The target is a bacterial Uma2 family endonuclease.

Target sequence: MFLAIERHVEANKLGEVFFAPVDVVLDEKNVVQPDLVFVSAANAGLLERRGIIGPPDLLVEIISASSLRRDRYDKRELYARFAVKEYWLADVANRSLEVLTLKPAAYQLLSCATNAGRIRSEVLPGFELDLASLD

Starting nanobody, numbered sequentially along the chain: QVQLVESGGGLVQAGGSLRLSCAASGYSLSNYRVGWFRQAPGKEREGVAAMAVGGGRILYADSVKGRFTISRDKGKNTVYLQMDSLKPEDTATYYCAASSPYNTDELYGQWGQGTQVTVSS

The predicted pose of the binder on its target:
Amino acid sequence: MFLAIERHVEANKLGEVFFAPVDVVLDEKNVVQPDLVFVSAANAGLLERRGIIGPPDLLVEIISASSLRRDRYDKRELYARFAVKEYWLADVANRSLEVLTLKPAAYQLLSCATNAGRIRSEVLPGFELDLASLD
Amino acid sequence: QVQLVESGGGLVQAGGSLRLSCAASGYSLSNYRVGWFRQAPGKEREGVAAMAVGGGRILYADSVKGRFTISRDKGKNTVYLQMDSLKPEDTATYYCAASSPYNTDELYGQWGQGTQVTVSS
Repeated sequence: MFLAIERHVEANKLGEVFFAPVDVVLDEKNVVQPDLVFVSAANAGLLERRGIIGPPDLLVEIISASSLRRDRYDKRELYARFAVKEYWLADVANRSLEVLTLKPAAYQLLSCATNAGRIRSEVLPGFELDLASLD
Repeated sequence: QVQLVESGGGLVQAGGSLRLSCAASGYSLSNYRVGWFRQAPGKEREGVAAMAVGGGRILYADSVKGRFTISRDKGKNTVYLQMDSLKPEDTATYYCAASSPYNTDELYGQWGQGTQVTVSS
């Protein structure tokens, strides 16, 4: 999955992709370390020597049973407050991927797949990923 | 004590414009996500526009993109909703809302009383 995102971003010159470990400083009290970050070319001003300063266009979290509440509820609210455009929840154990897109009221489910199927993204135009192809 | 007060609603003809204001007291709006919502009789309340913490990123409902503009005046601690090309479908009570540090279960924890917008054909 992460390599597919990076290849798509590079091929279409959409911006920059960063893998963990990476610091995203949303403000002085809210620093997060997501598993993948995408910053669009239009948003490149967030990129500084000390990390990513401000809300990126995409954050991806790989979830586990021990992190489920934090990632589905606490981080989702935090990212909505700072207007991270898309938030992806990847569950490797259950072979699922949820793509959340931010609307004025809250995140909404844009695309999802379990075991098989395709997902899509608004911040990565033309990106499609078939979960069956990730075996 | 935190308060949000909307103003600028009224009656306007289709194709017309209004500017709504949301003035805050008790805290700085730039530290919070601010949103505009609307509710027509018999319908669910819907999000119309939102401004992220710090005022950088802005979001619109698809139904209002290109017609509505959210903005802020830091000096007056006020957020605006400029509504152009109004349609009868835009008729609703409009609410200002802000995120709250005291309510982590909801994205918007502070709400104004609402201001009525009526668009006649």

All structures and outcomes here are computed predictions, and none has been measured in an assay.

## Design 1: G56A

For G56A, the model expects binding to hold. Gly56, in the nanobody's CDR2, has no lasting contact with the target, and the added methyl group only grazes target Pro55. So light a touch apparently adds little, and the starting design is kept.

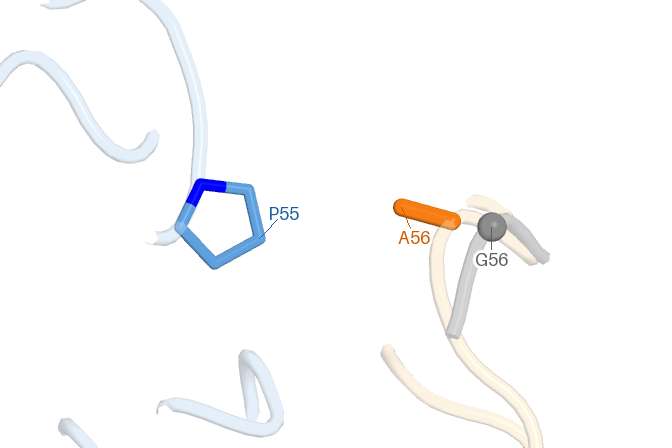
G56A beside target Pro55, with the old side chain gray, the new one orange and target residues blue. Each close-up shows one of several predicted models, with close polar atoms joined by dashes; the text goes by what most predictions agree on, which may be fewer bonds.

## Design 2: L59K and L107Q

Against the best design so far, L59K with L107Q likely loses heavily on binding. Leu59 in CDR2 rests on target Leu102 and Pro104, and Leu107 in CDR3 on target Ala80 and Arg81. The variant cannot be placed reliably on the target. Polar groups may suit these packing sites poorly, though either substitution could be responsible, and both are dropped.

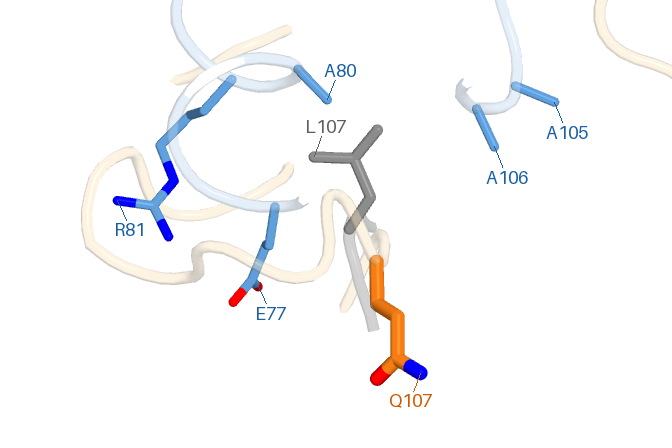
L107Q laid onto the earlier design's pose, near target Glu77, Ala80, Arg81 and Ala105.

## Design 3: L59I

The L59I variant's affinity is estimated to be close to that of the best design so far. Isoleucine keeps leucine's contacts with target Leu102 and Pro104 and adds Lys103. In CDR3, Ser99 leaves target Arg81 while backbone hydrogen bonds form to target Arg81 and Glu77, for no net gain. The site seems to accept either aliphatic shape, and Leu59 stays.

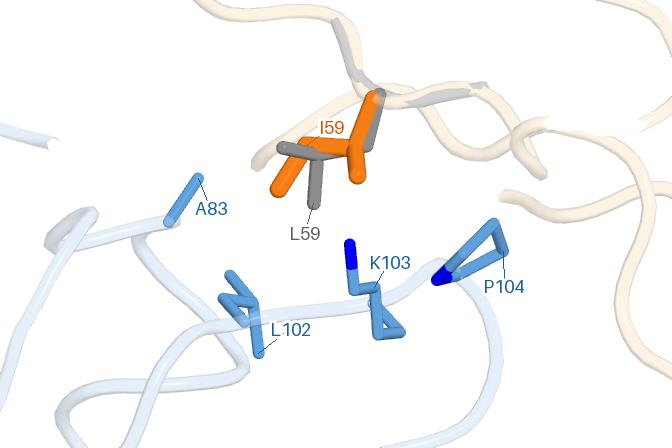
L59I among target Ala83, Leu102, Lys103 and Pro104.

## Design 4: Y108V

For Y108V, the model expects binding to fall sharply. Tyr108 in CDR3 hydrogen-bonds to the backbone of target Pro104 and lies against Ala105. Valine is shorter and has no hydroxyl, which may explain why no dependable pose emerges. Tyr108 is retained.

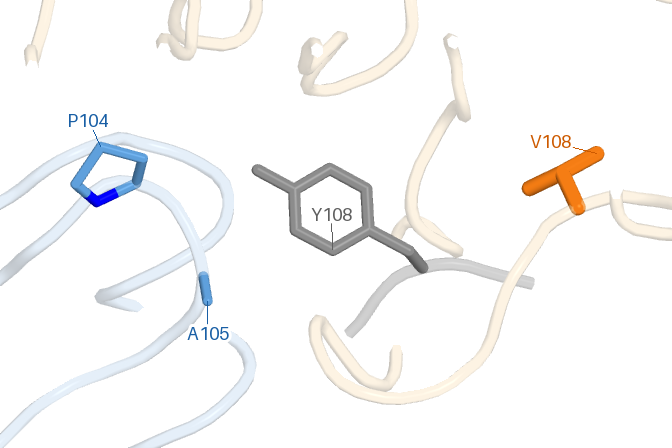
Y108V laid onto the earlier design's pose, beside target Pro104 and Ala105.

## Design 5: R33K and T104Y

Against the best design so far, R33K with T104Y likely loses on binding. Arg33 in CDR1 hydrogen-bonds to the backbone of target Ala80, Lys103 and Pro104 and presses against Ala80 and Arg81. Thr104 in CDR3 only brushes target Glu77. The variant's pose is uncertain, so the effects of lysine and the bulky tyrosine cannot be separated. Neither is kept.

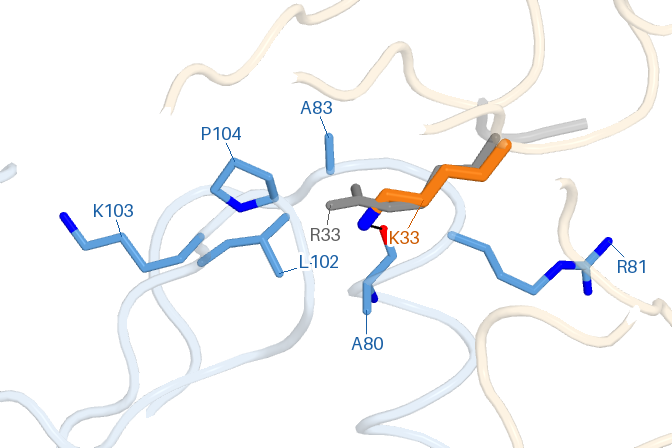
R33K near target Ala80, Arg81, Lys103 and Pro104.

## Design 6: Y108R

The Y108R variant's affinity is estimated to be far lower than that of the best design so far, and its placement is unreliable. Arginine has length and hydrogen-bond donors, yet substitutes no better than valine. Tyrosine's rigid ring may be what positions a donor at target Pro104 while covering Ala105. Tyr108 stays.

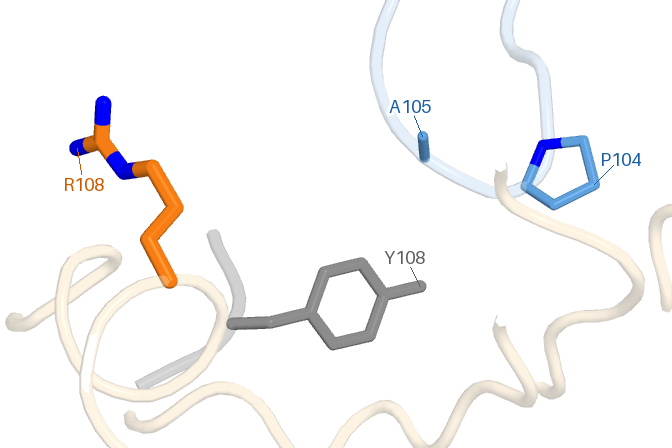
Y108R laid onto the earlier design's pose, beside target Pro104 and Ala105.

## Design 7: R57M and N103H

For R57M with N103H, the model expects binding to fall steeply. Arg57 in CDR2 forms a salt bridge with target Asp57 and hydrogen-bonds to the backbone of target Pro55, Pro56 and Ala83. It also lies along target Ala83 and the like-charged Lys85. Methionine can supply the packing but not the polar bonds.

Asn103 in CDR3 scarcely reaches target Glu77, so the arginine is the likelier loss, although this is not isolated. The variant has no trustworthy pose and is discarded.

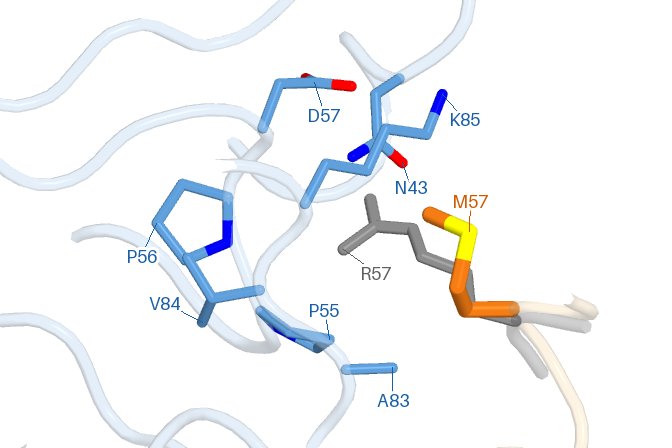
R57M near target Pro55, Pro56, Asp57, Ala83 and Lys85.

## Design 8: R57F and N103Q

Against the best design so far, R57F with N103Q likely loses on binding. Again the pose is unresolved. Like methionine, phenylalanine has no charge for target Asp57 and no donor for the nearby carbonyls. Both results suggest a site suited to arginine, though the nanobody's Asn103 changes each time too. Both original residues stay.

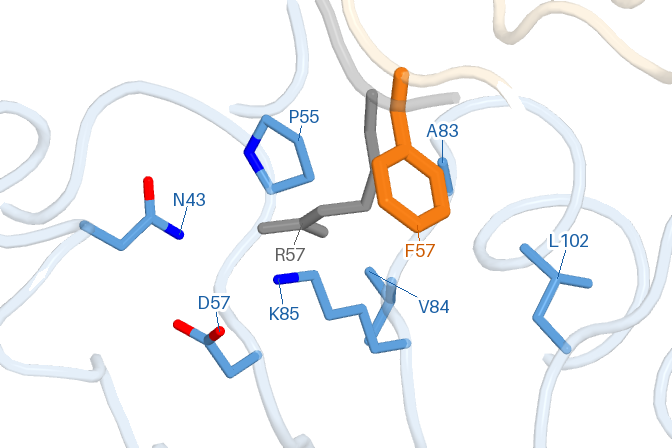
R57F near target Pro55, Asp57, Ala83 and Lys85.

## Design 9: R33K and L59F

The affinity of the R33K, L59F variant is estimated to be far lower than that of the best design so far. No credible pose is found, and the pair is dropped. Phenylalanine may crowd target Leu102 and Pro104, where leucine and isoleucine fit. Lysine at position 33 has now appeared in two designs predicted to be weaker, but never alone.

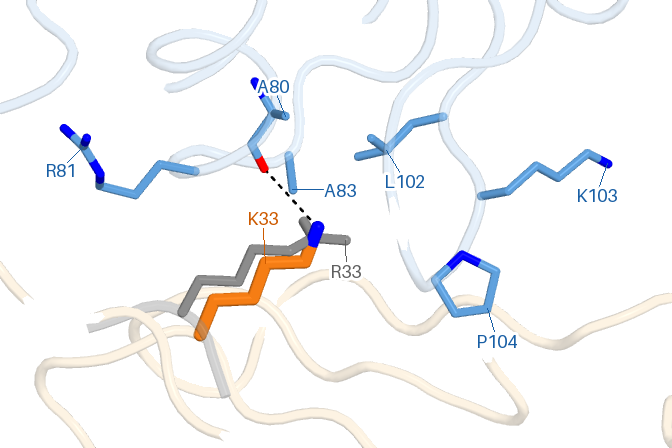
R33K near target Ala80, Arg81, Lys103 and Pro104.

## Design 10: L107I

For L107I, the model expects binding to hold. Isoleucine keeps leucine's contact with target Ala80 and trades Arg81 for Glu77 and Ala106. This patch appears to tolerate a change in aliphatic shape without rewarding it, so the starting design remains the best so far.

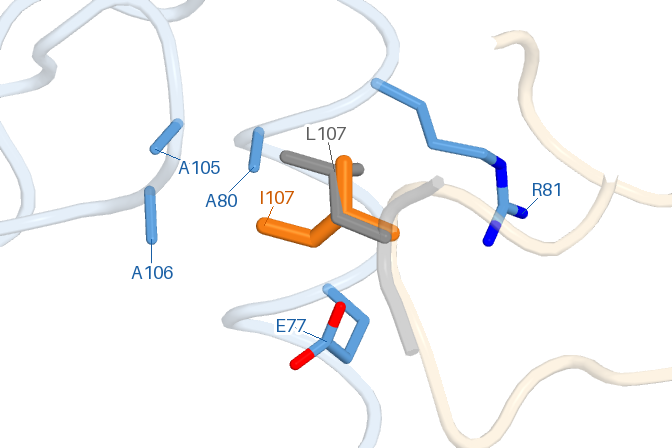
L107I among target Glu77, Ala80, Arg81, Ala105 and Ala106.

## Design 11: N31D and S100G

Against the best design so far, N31D with S100G likely wins on binding. Position 31 in CDR1 has no persistent target contact as either residue. Ser100 in CDR3 has none either, but Gly100 makes a backbone hydrogen bond to target Arg81. The nanobody's Pro101 gains one too, and its Tyr102 settles against target Leu78 and Arg81.

Glycine's flexibility may let the loop approach this helix, though Asp31 could also contribute. Both substitutions are carried forward.

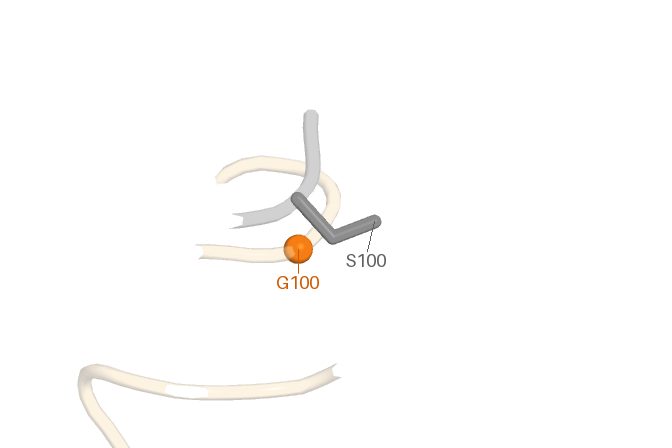
S100G, with no target residue close enough to be drawn.

## Design 12: T104V

The T104V variant's affinity is estimated to be lower than that of the best design so far. In that design, Thr104 lies against target Tyr73 and Asp74 and makes a backbone hydrogen bond to Glu77. Valine, similar in shape but lacking the hydroxyl, loses steady contact. The nanobody's Tyr102 also leaves target Arg81, and its Asn103 loses a backbone bond to Glu77. The hydroxyl may help shape the loop, and Thr104 is kept.

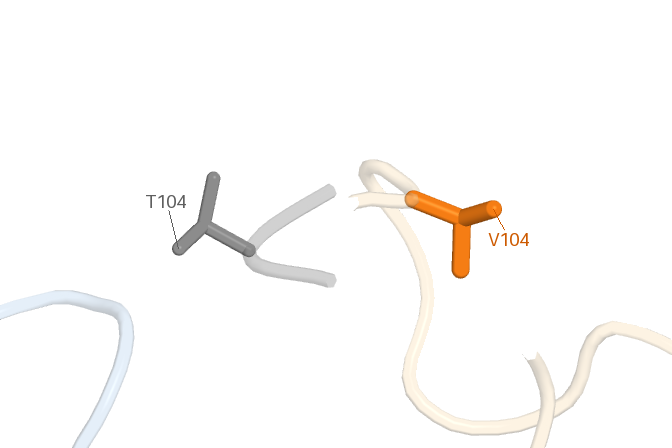
T104V with the old binder laid onto the new pose and no target residue close enough to be drawn.

## Design 13: A52D and Y108P

For A52D with Y108P, the model expects binding to fall sharply. Ala52 in CDR2 nestles against target Phe82 and Ala83, a nonpolar spot for a carboxylate. Proline removes the ring and hydroxyl that Tyr108 presents to target Pro104 and Ala105. Either change could explain the lack of a reliable pose, and neither is kept.

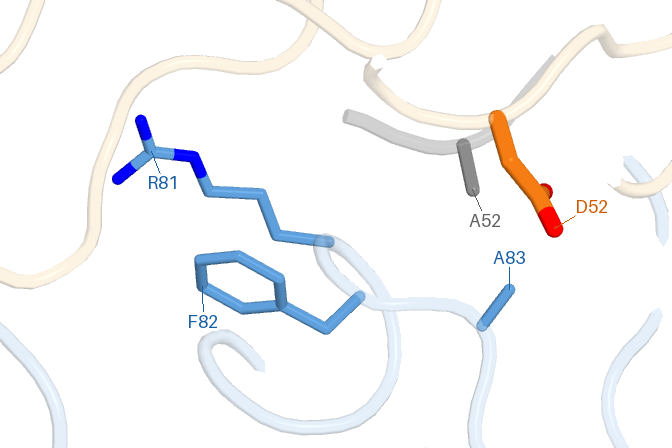
A52D beside target Arg81, Phe82 and Ala83.

## Design 14: R33T and G100S

Against the best design so far, R33T with G100S likely loses on binding. Thr33 replaces arginine's bonds and packing with a hydrogen bond to the backbone of target Arg81. Ser100 only skims Arg81, without glycine's backbone bond. The nanobody's Tyr102 leaves target Leu78 and Arg81, and its Ala52 leaves Phe82. This fits a role for Gly100 in placing CDR3, but threonine may share the cost. The pair is discarded.

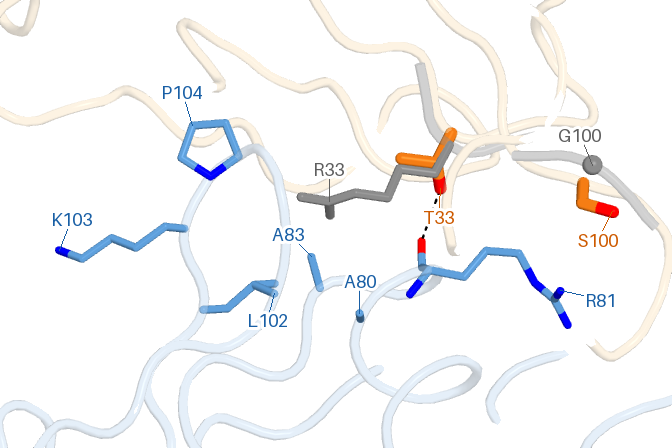
R33T and G100S, with target Ala80, Arg81, Lys103 and Pro104 nearby.

## Design 15: R33L

The R33L variant's affinity is estimated to be higher than that of the best design so far. Leucine gives up arginine's hydrogen bonds to target Ala80, Lys103 and Pro104 and simply rests against Arg81. The nanobody's Thr104 also loses its backbone bond to target Glu77.

The contacts alone do not explain the gain. Perhaps a nonpolar side chain is cheaper to bury and avoids placing positive charge near target Arg81, a combination that neither lysine nor threonine offers. R33L is carried forward.

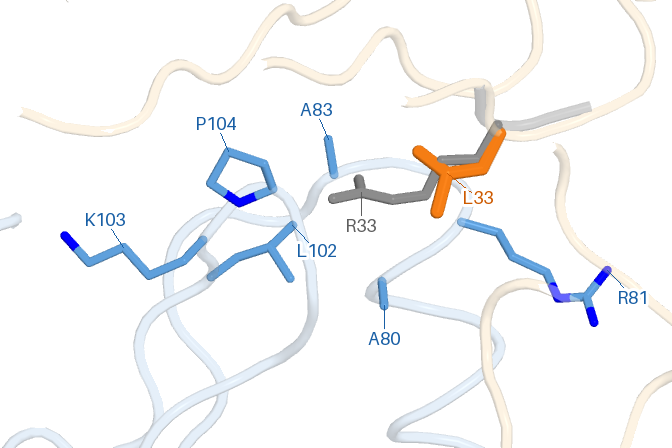
R33L near target Ala80, Arg81, Lys103 and Pro104.

## Design 16: V53P and G56A

For V53P with G56A, the model expects binding to rise. Val53 in CDR2 touches target Arg81 and Phe82 and shares a backbone hydrogen bond with Arg81. Proline keeps only the Phe82 contact, while Ala56, unlike glycine, sits against target Pro55. Elsewhere in the nanobody, Leu107 gains contact with target Arg81, Arg57 is no longer close to the like charge of target Lys85, Ala52 leaves Phe82, and Gly100 loses its bond to Arg81.

Both substitutions may stiffen CDR2. G56A alone made little predicted difference in an earlier background, so the credit cannot be assigned firmly. Both are kept.

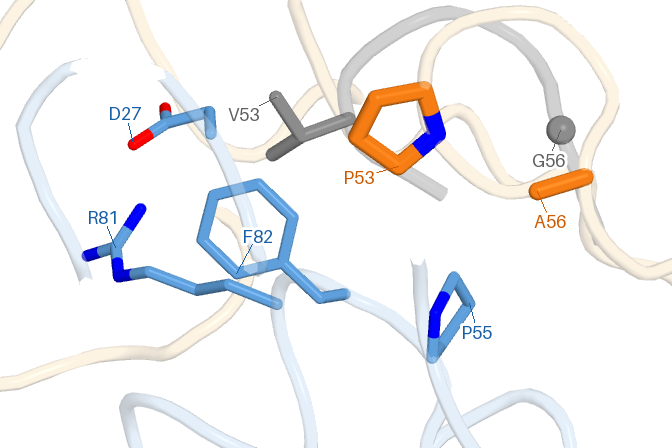
V53P and G56A near target Asp27, Pro55, Arg81 and Phe82.

## The overall best design

The best design carries N31D, R33L, V53P, G56A and S100G. It is predicted to bind far better than the start, with a confidently modelled interface.

Final sequence: QVQLVESGGGLVQAGGSLRLSCAASGYSLSDYLVGWFRQAPGKEREGVAAMAPGGARILYADSVKGRFTISRDKGKNTVYLQMDSLKPEDTATYYCAASGPYNTDELYGQWGQGTQVTVSS

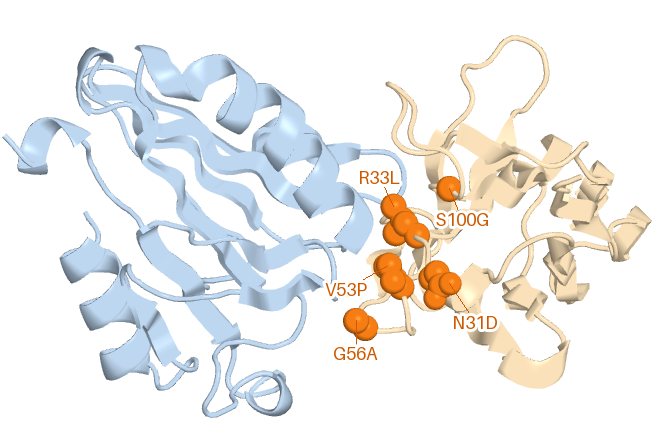
The final complex, with the target pale blue, the nanobody pale orange and side chains that differ from the start as orange spheres.

## What the target wants

The predictions favor a binder with polar anchors on either side of a largely nonpolar contact surface. Arg57 supplies charge and donors for target Asp57 and the backbone of Pro56 and Ala83. Tyr108 supplies a ring and hydroxyl for target Pro104 and Ala105.

For the target's Ala80 to Phe82 helix, they favor nonpolar side chains: Leu33, Pro53, and leucine or isoleucine at 107. Leucine or isoleucine at 59, with Ala50 and framework Phe37, covers the target's Leu102 to Ala105 stretch, and Ala56 meets target Pro55. Gly100 and Thr104 appear to suit CDR3, while Asp31 has no clear role.

The predictions argue most directly against replacing Tyr108 or putting valine at 104. Paired substitutions also caution against hydrophobic residues at 57, lysine or threonine at 33, aspartate at 52, lysine or phenylalanine at 59, and glutamine at 107. Extra hydrogen bonds are not in themselves favored, since predicted binding also improves in designs that give some up.